# Design review: a minibinder for an MmyB-like ligand binding domain

The target was the MmyB-like transcription regulator ligand binding domain-containing protein from Protaetiibacter intestinalis.

Target sequence: MPAFMYDKHMTVVAANSLARRLDRVFEPGNNLVLDAFRPRDGGPPDDADLRNKRDQAVAVLRASLRRHPEDGVFLDIVGELAATSAEFSSLWASTTPMKNTDTITFQLRPGESVKLTYHRLEASGRDGEVLVIFHPADQAATRVLDELITRHQGAAE

Starting binder sequence: SKEEVVKFFKEQVEEFAKEGFSKKQVKLLLEAILEVLLDLMEKRGELDPGLKKYFEKMIEKFLDEAD

The two are predicted to dock like this:
């Protein structure tokens, strides 16, 4: 199953090989909220999946800031996004709660997508660090993940 | 700490079982979780071979107890 971990600022600190093959954003060092608002070229002009991703990224960032009000790094992140994105500013003012479980779609390549259900797990004793695991949302997603695992095992050999 | 990791995994076994995941599904989820935690601990210099083996045995023990 794909899995990764992020810190209180939403920076990926660890990810397994399957997560990194699923999406390059899960490479350690990437920031999930900054990635959610990166400029999009040549993609769909509007899609509900991107809006939902952005809405949840903002909700997670807001919840983490409330738990760490004296941490100045949040001001740097919020300031950068507010200066460059009107959508961020609008979503930041919202009251959308973060979800610990939802179903999202990953685009592996043009015409090939996979529906995964995620679970956010707060690691006991690691303040602000969150572990995320994915499992298939349907049988088609199970087959896609099985193929991805097989390609990974073949590449490692 | 070691005790915090053990508590975290025990809690996840209980929660996944309540959600109706099969023993096989829970094993796959716990193995993925452990893989990420071990990678993070290794990068931070917090992992030794004895601790790694301990967590691997712990997962097998919790899966057996979930029956």
């Amino acid at each position: 199953m794909p899995a990764f971990m992020y810190d209180k600022h939403m920076t990926v600190v660890a990810a397994n090989s399957l997560a990194r093959r699923l999406d390059r954003v899960f490479e350690p060092g990437n920031n999930l909220v900054l990635d959610a608002f990166r400029p999009r070229d040549g993609g769909p002009p509007d899609d509900a999946d991107l809006r939902n991703k952005r809405d949840q990224a903002v909700a997670v960032l807001r919840a983490s800031l409330r738990r760490h009000p004296e941490d100045g790094v949040f001001l740097d992140i919020v300031g950068e996004l507010a200066a460059t994105s009107a959508e961020f500013s609008s979503l930041w003012a919202s009251t959308t709660p973060m979800k610990n479980t939802d179903t999202i779609t990953f685009q592996l390549r043009p015409g090939e997508s996979v529906k995964l259900t995620y679970h956010r797990l707060e690691a006991s004793g690691r303040d602000g660090e969150v572990l995320v695991i994915f499992h298939p949302a349907d049988q088609a997603a199970t087959r896609v993940l099985d193929e991805l695992i097989t390609r990974h095992q073949g590449a490692a050999e | 700490s070691k005790e915090e990791v053990v508590k975290f995994f025990k809690e996840q076994v209980e929660e996944f079982a309540k959600e109706g995941f099969s023993k096989k599904q829970v094993k796959l989820l716990l193995e993925a979780i452990l893989e990420v935690l071990l990678d993070l601990m290794e990068k931070r210099g917090e992992l030794d071979p004895g601790l790694k083996k301990y967590f691997e045995k712990m997962i097998e023990k919790f899966l057996d107890e979930a029956d």

Every structure and every effect on binding described here came from computation, not from experiment.

## The first helix and the binder's charged positions

The first mutant changed binder Glu4 to Asp, Phe8 to Trp and Glu46 to Ile. Glu4 had grazed target Ser124 and Gly125, Phe8 had packed against target Leu121 and Ala123, and Glu46 had formed a salt bridge with target Arg126. Under these replacements, predicted affinity fell, and the starting design remained the current lead. Trp8 spread across target Leu121 through Ser124 and onto Leu131, hydrogen bonding to the Glu122 backbone, while Asp4 only brushed Ser124. Ile46 had no lasting contact, so the lost salt bridge may have outweighed the larger ring's gains.

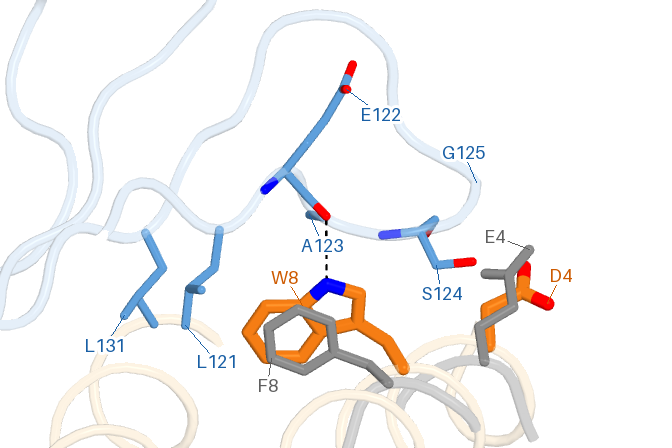
Binder Phe8 to Trp and Glu4 to Asp beside target Leu121 through Gly125 and Leu131, with old side chains gray, new ones orange and target residues blue. Each close-up shows one of several predicted models, with close polar atoms joined by dashes; the text counts only contacts that most of the models share.

Next came binder Phe8 to Lys, Lys43 to Asp and Glu46 to Arg. Phe8 and Glu46 had the contacts just described, and Lys43 lay lightly against target Val13, Ala14 and Pro28. Modelling suggested much poorer binding, and the mutant was dropped. No reliable pose emerged. A charge on a nonpolar patch and an arginine facing target Arg126 were both plausible liabilities.

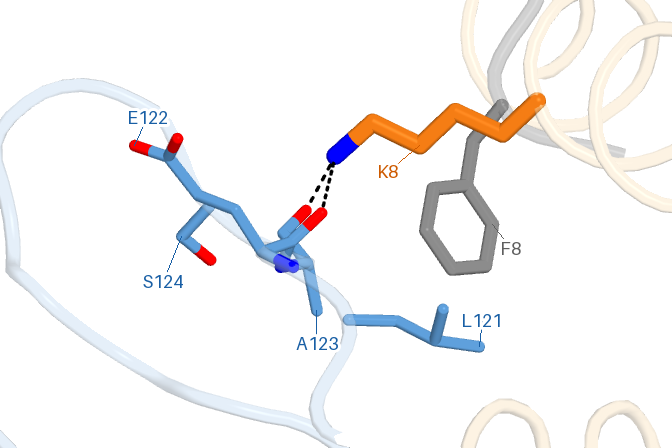
Binder Phe8 to Lys, with target Leu121, Glu122, Ala123 and Ser124.

Another mutant combined binder Phe16 to Leu, Leu29 to Ile and Glu35 to Lys. Phe16 had rested on target Ile133, Leu29 on Met1 and Ile133, and Glu35 on Asn16. The result was a large predicted loss of affinity, leaving the lead unchanged. The model could not place this binder with confidence, so the smaller side chain, altered branching and reversed charge all remained suspects.

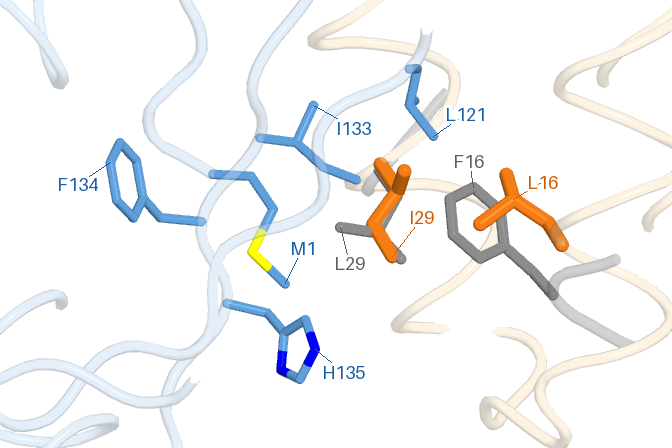
Binder Leu29 to Ile and Phe16 to Leu, with target Met1, Leu121, Ile133, Phe134 and His135.

Binder Glu19 to Ala removed a side chain that only skimmed target His119. The mutant was predicted to match the current lead and was not kept. Ala19 made no stable contact, suggesting that the glutamate had contributed little.

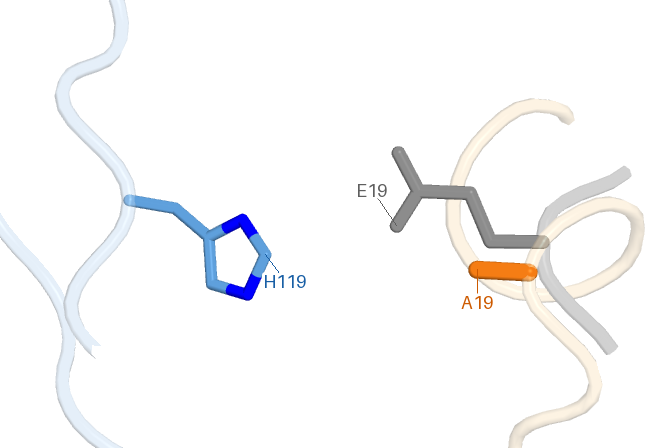
Binder Glu19 to Ala, with target His119.

## The second helix

Binder Leu29 to Ile was then paired with Glu35 to Gln and Val36 to Ile. Leu29 had touched target Met1 and Ile133, Glu35 had touched Asn16, and Val36 had nestled among Ala3, Phe4, Ala14, Ala15 and Asn16. The computed effect was to reduce binding sharply, and the lead stood. Ile29 kept its partners and Ile36 added target Leu131, but Gln35 only grazed Asn16, and binder Leu37 left target Met5. Crowding at position 36 was possible, although these modest shifts did not explain so large a loss.

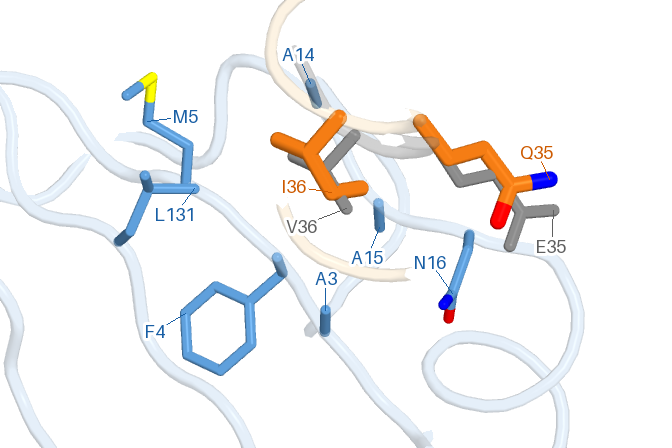
Binder Val36 to Ile and Glu35 to Gln, with target Ala3 through Met5, Ala14 through Asn16, and Leu131.

Binder Val26 to Ile altered a position with no sustained target contact. This interface was predicted to bind better, and the mutant became the current lead. Ile26 also stayed clear of the target, while binder Phe16 now packed against target His119. The benefit was presumably indirect, perhaps through packing within the binder.

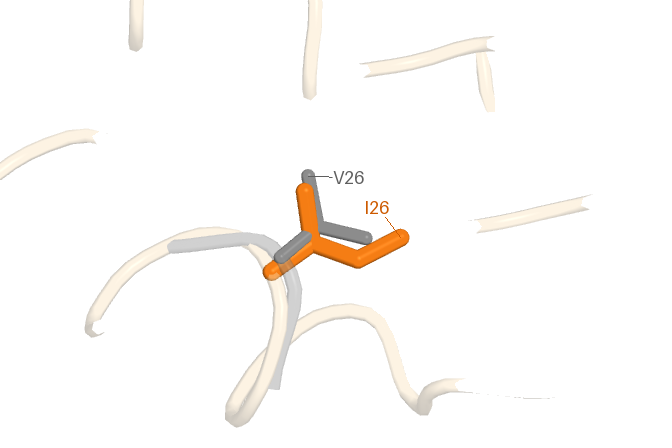
Binder Val26 to Ile, with no target residue near enough to be drawn.

Binder Leu40, which in this lead rested on target Met5 and Val13, was changed to Ile. Predicted affinity hardly moved, and Leu40 stayed. Ile40 traded Met5 for target Ala14 while retaining Val13, so either hydrophobic shape seemed acceptable.

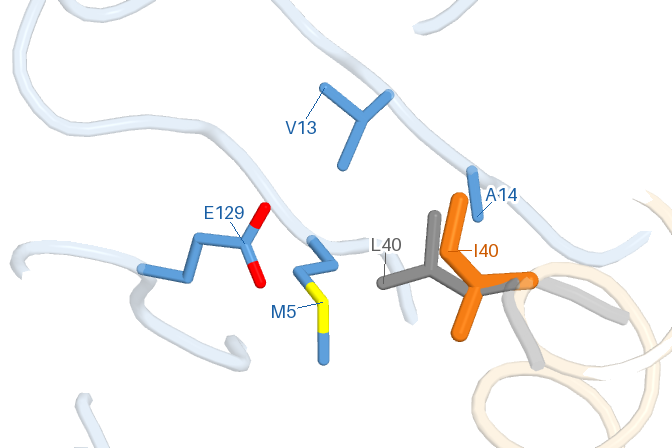
Binder Leu40 to Ile, with target Met5, Val13, Ala14 and Glu129.

Binder Ala32 to Gly removed a methyl group that had packed against target Met1. The calculation suggested better binding, and this mutant took over as the current lead. The Gly32 backbone and binder Glu35 both hydrogen bonded to target Asn16. Binder Leu29 reached target His135, though binder Phe8 lost Ala123. Glycine usually destabilizes a helix, but here it may have allowed a closer approach to the target.

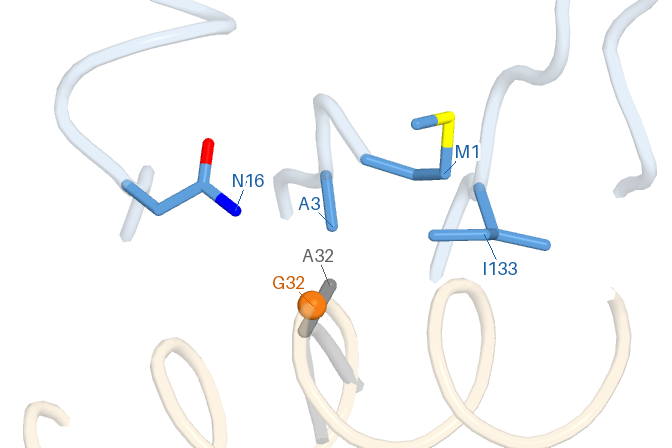
Binder Ala32 to Gly, with target Met1, Ala3, Asn16 and Ile133.

## The polar rim

Binder Asp39 to Glu lengthened a side chain that had just brushed target Ala14 and Ala15. Predicted affinity was at parity with the current lead, and the mutant was set aside. Glu39 packed against Ala14 and formed a salt bridge with target Arg20. An exposed ion pair may barely repay the cost of shedding water and ordering its side chains.

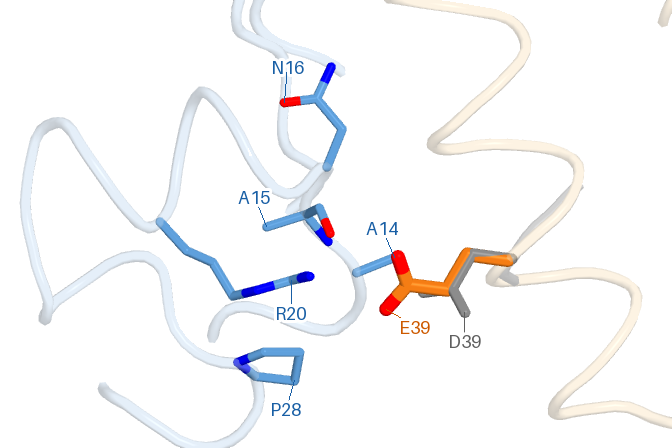
Binder Asp39 to Glu, with target Ala14, Ala15, Asn16, Arg20 and Pro28.

Binder Glu46 to Leu replaced the loop residue paired with target Arg126. The current lead was predicted to remain the better binder. Leu46 found no steady partner, echoing Ile46 earlier. An acid apparently suited this position beside an arginine better than a hydrophobic group did.

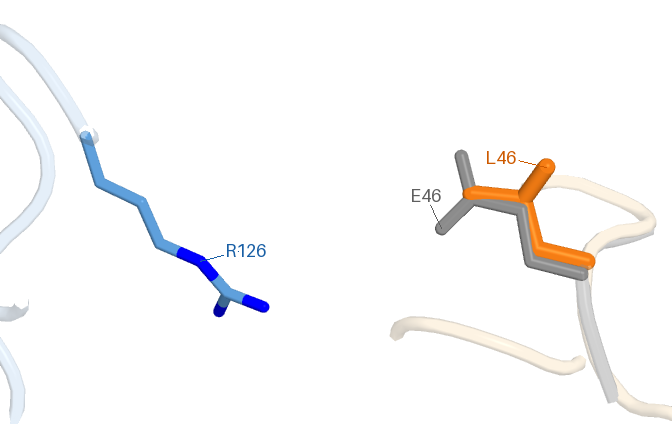
Binder Glu46 to Leu, with target Arg126.

The next mutant joined binder Glu4 to Arg, Phe9 to Leu and Asp39 to Glu. Glu4 had grazed target Ser124 and Gly125, Phe9 had no regular target contact, and Asp39 had grazed Ala14 and Ala15. Their modelled effect was to improve binding, and all were carried into a new lead. Arg4 and Leu9 engaged the target no more than their predecessors, while Glu39 again reached Ala14 and Arg20. Binder Phe8 regained target Ala123, binder Val36 added target Leu131, and binder Lys43 hydrogen bonded to the backbone of target Val13. The Gly32 hydrogen bond and Glu46 salt bridge disappeared, so neither seemed indispensable. Since Glu39 alone had been neutral, the gain probably involved Arg4, Leu9 or the combination.

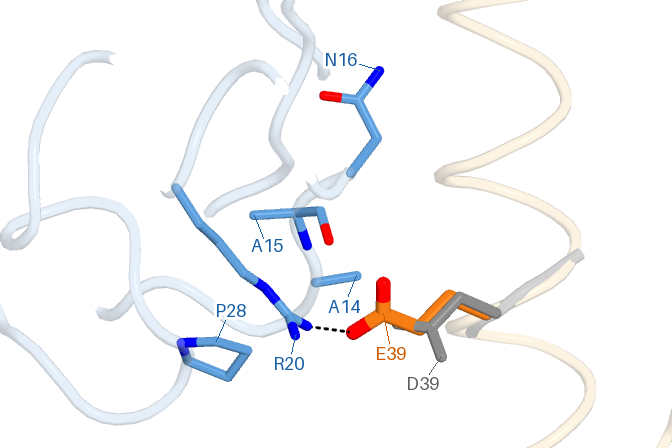
Binder Asp39 to Glu in the combined mutant, with target Ala14, Ala15, Asn16, Arg20 and Pro28.

## The aromatic contacts and hydrophobic core

Binder Phe16 to Leu was tested alone, removing the ring that lay against target His119. The interface was predicted to bind far worse, and Phe16 was retained. Leu16 made no lasting contact, which suggested that the ring's reach or flat face mattered. This replacement might also have accounted for much of the loss in the earlier mutant containing it.

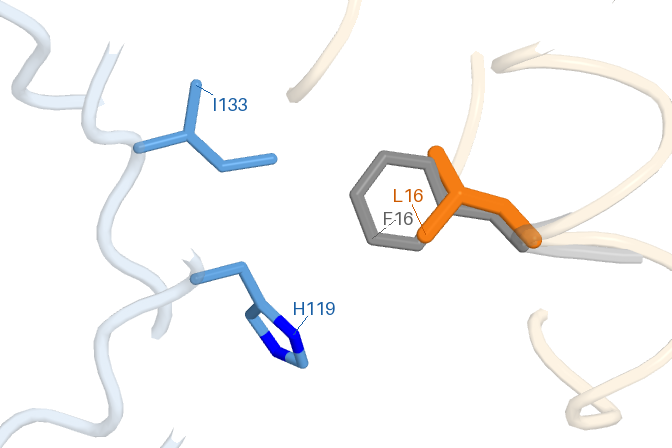
Binder Phe16 to Leu, with target His119 and Ile133.

Binder Phe16 to His was combined with Leu28 to Met and Gly32 to Trp. Phe16 had touched target His119, Leu28 had packed against Met1, and Gly32 had sat just within reach of Met1, Ala3, Asn16 and Ile133. Under these replacements, predicted affinity dropped steeply, and the lead held. No dependable pose was found. Tryptophan probably could not fit where glycine had been preferred to alanine, though the other replacements may have contributed.

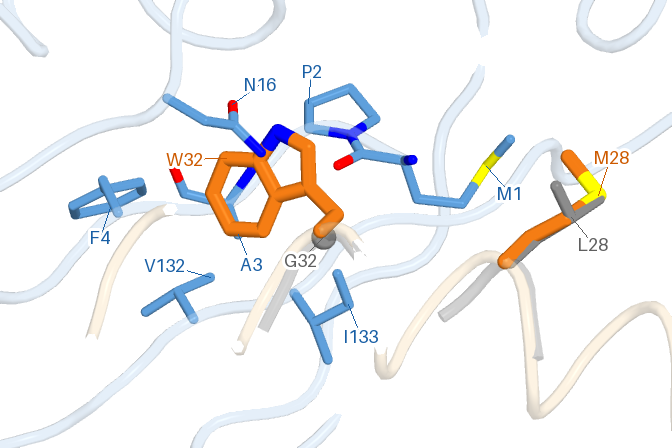
Binder Gly32 to Trp and Leu28 to Met, laid onto the earlier design's pose, with target Met1 through Phe4, Asn16, Val132 and Ile133.

Another mutant changed binder Leu29 to Ala, Leu40 to Gln and Arg44 to Gln. Leu29 had covered target Met1, Ile133 and His135, and Leu40 had covered Met5, Val13 and Ala14. Arg44 had formed a salt bridge with target Glu129 while lying against the like-charged Arg126. Modelling pointed to much poorer binding, and the mutant was discarded. Ala29 barely reached Met1 and Ile133, and Gln44 lost touch with the target. Gln40 kept Met5 and Val13 and hydrogen bonded to Glu129, which apparently could not offset the lost packing and charge pairing.

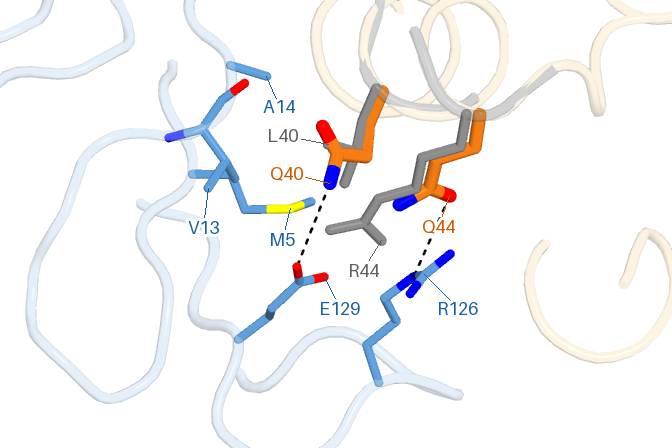
Binder Leu40 to Gln and Arg44 to Gln, with target Met5, Val13, Ala14, Arg126 and Glu129.

Binder Phe8 to Gln came with Phe21 to Tyr and Leu29 to Phe. Phe8 had rested on target Leu121, Glu122 and Ala123, Phe21 on His135, and Leu29 on Met1, Ile133 and His135. The mutant gave a predicted loss of affinity and was not adopted. Gln8 hydrogen bonded to the backbone of target Glu122 and Ser124 but left Leu121. Tyr21 packed against and hydrogen bonded to target His119 and His135, while Phe29 lost Ile133. The new polar contacts may have been worth less than the hydrophobic ones surrendered.

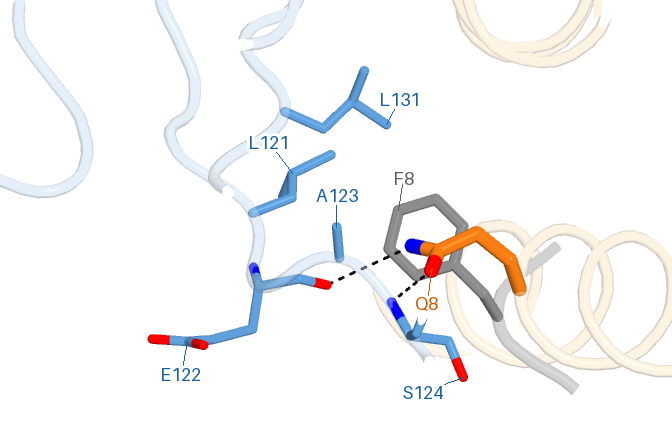
Binder Phe8 to Gln, with target Leu121 through Ser124 and Leu131.

Binder Phe8 to Trp was tried with Phe21 to Tyr and Ile33 to Val. Phe8 and Phe21 had the same partners as before, and Ile33 had packed against target Leu131 and Ile133. This mutant was expected to match the current lead, which stayed in place. Trp8 and Tyr21 repeated their broader packing and hydrogen bonds, and Val33 kept its partners, but binder Gln12 lost target Leu121. Both new rings thus seemed tolerable, although gains and losses could have cancelled.

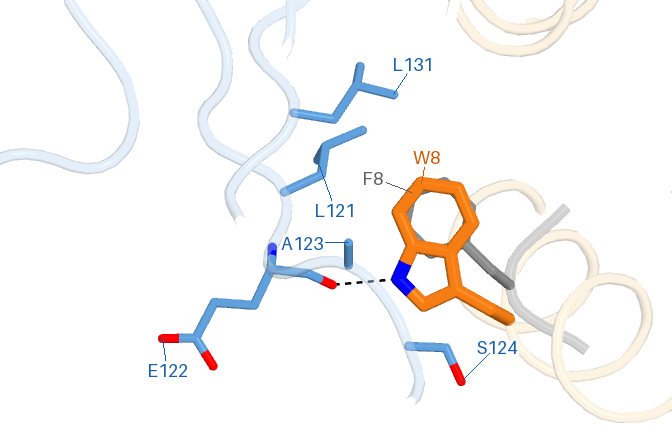
Binder Phe8 to Trp, with target Leu121 through Ser124 and Leu131.

Binder Val36 to Phe enlarged the residue seated among target Ala3, Phe4, Ala14, Ala15, Asn16 and Leu131. The predicted effect was to reduce binding greatly, and Val36 was kept. Phe36 reached target Met5 but lost Asn16. Binder Leu29 also parted from target Met1 and Ile133, and binder Glu35 lost its hydrogen bond to Asn16. The ring probably propped the helix away from the surface.

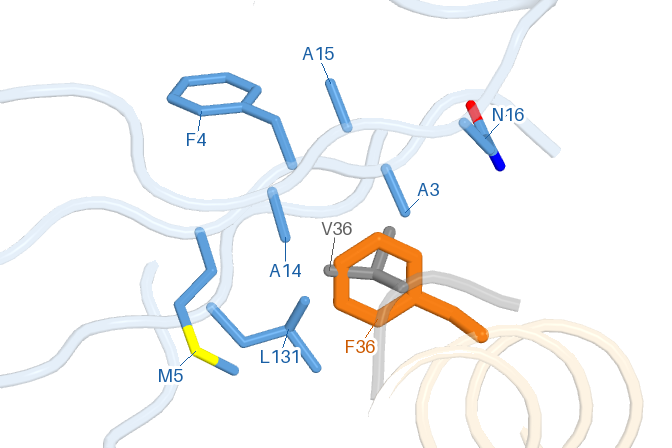
Binder Val36 to Phe, with target Ala3 through Met5, Ala14 through Asn16, and Leu131.

## What the predictions favored

The best design carried Glu4 to Arg, Phe9 to Leu, Val26 to Ile, Ala32 to Gly and Asp39 to Glu. It was predicted to bind far better than the starting design, with a confidently modelled interface.

Final binder sequence: SKERVVKFLKEQVEEFAKEGFSKKQIKLLLEGILEVLLELMEKRGELDPGLKKYFEKMIEKFLDEAD

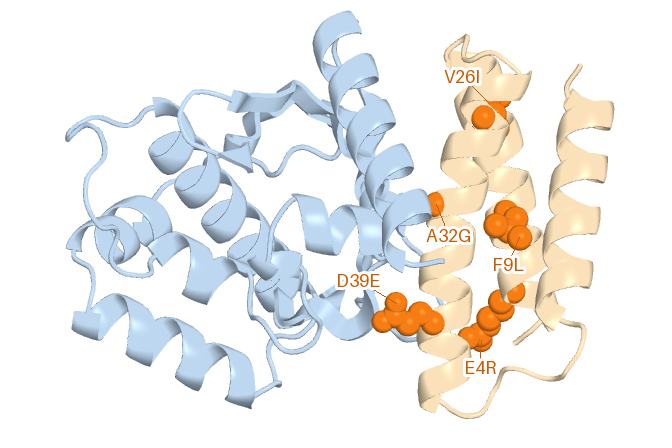
The whole final complex, with the target pale blue, the binder pale orange and side chains that differ from the start as orange spheres.

The predictions favored a closely fitting hydrophobic helix across the target's strands. Its center was a compact binder Val36, with Gly32 close to target Asn16. Around these, aliphatic side chains at binder positions 28, 29, 33, 37 and 40 covered target Met1, Met5, Val13, Leu131 and Ile133. Binder Phe16 near target His119 was strongly preferred to leucine. Rings at binder positions 8 and 21 covered target Leu121 and His135, where Trp and Tyr, respectively, appeared acceptable.

At the rim, the favored design placed binder Glu35 by target Asn16, Glu39 by Arg20 and Arg44 by Glu129, and kept Glu46. Binder Ile26 helped without touching the target, but added hydrogen bonds or salt bridges did not guarantee a predicted gain. The clearest things to avoid were a bulky ring at binder position 36, leucine at 16 and a hydrophobic residue at 46. Combined mutants also cautioned against bulk at 32, polar residues at 8 or 40, and replacing Leu29.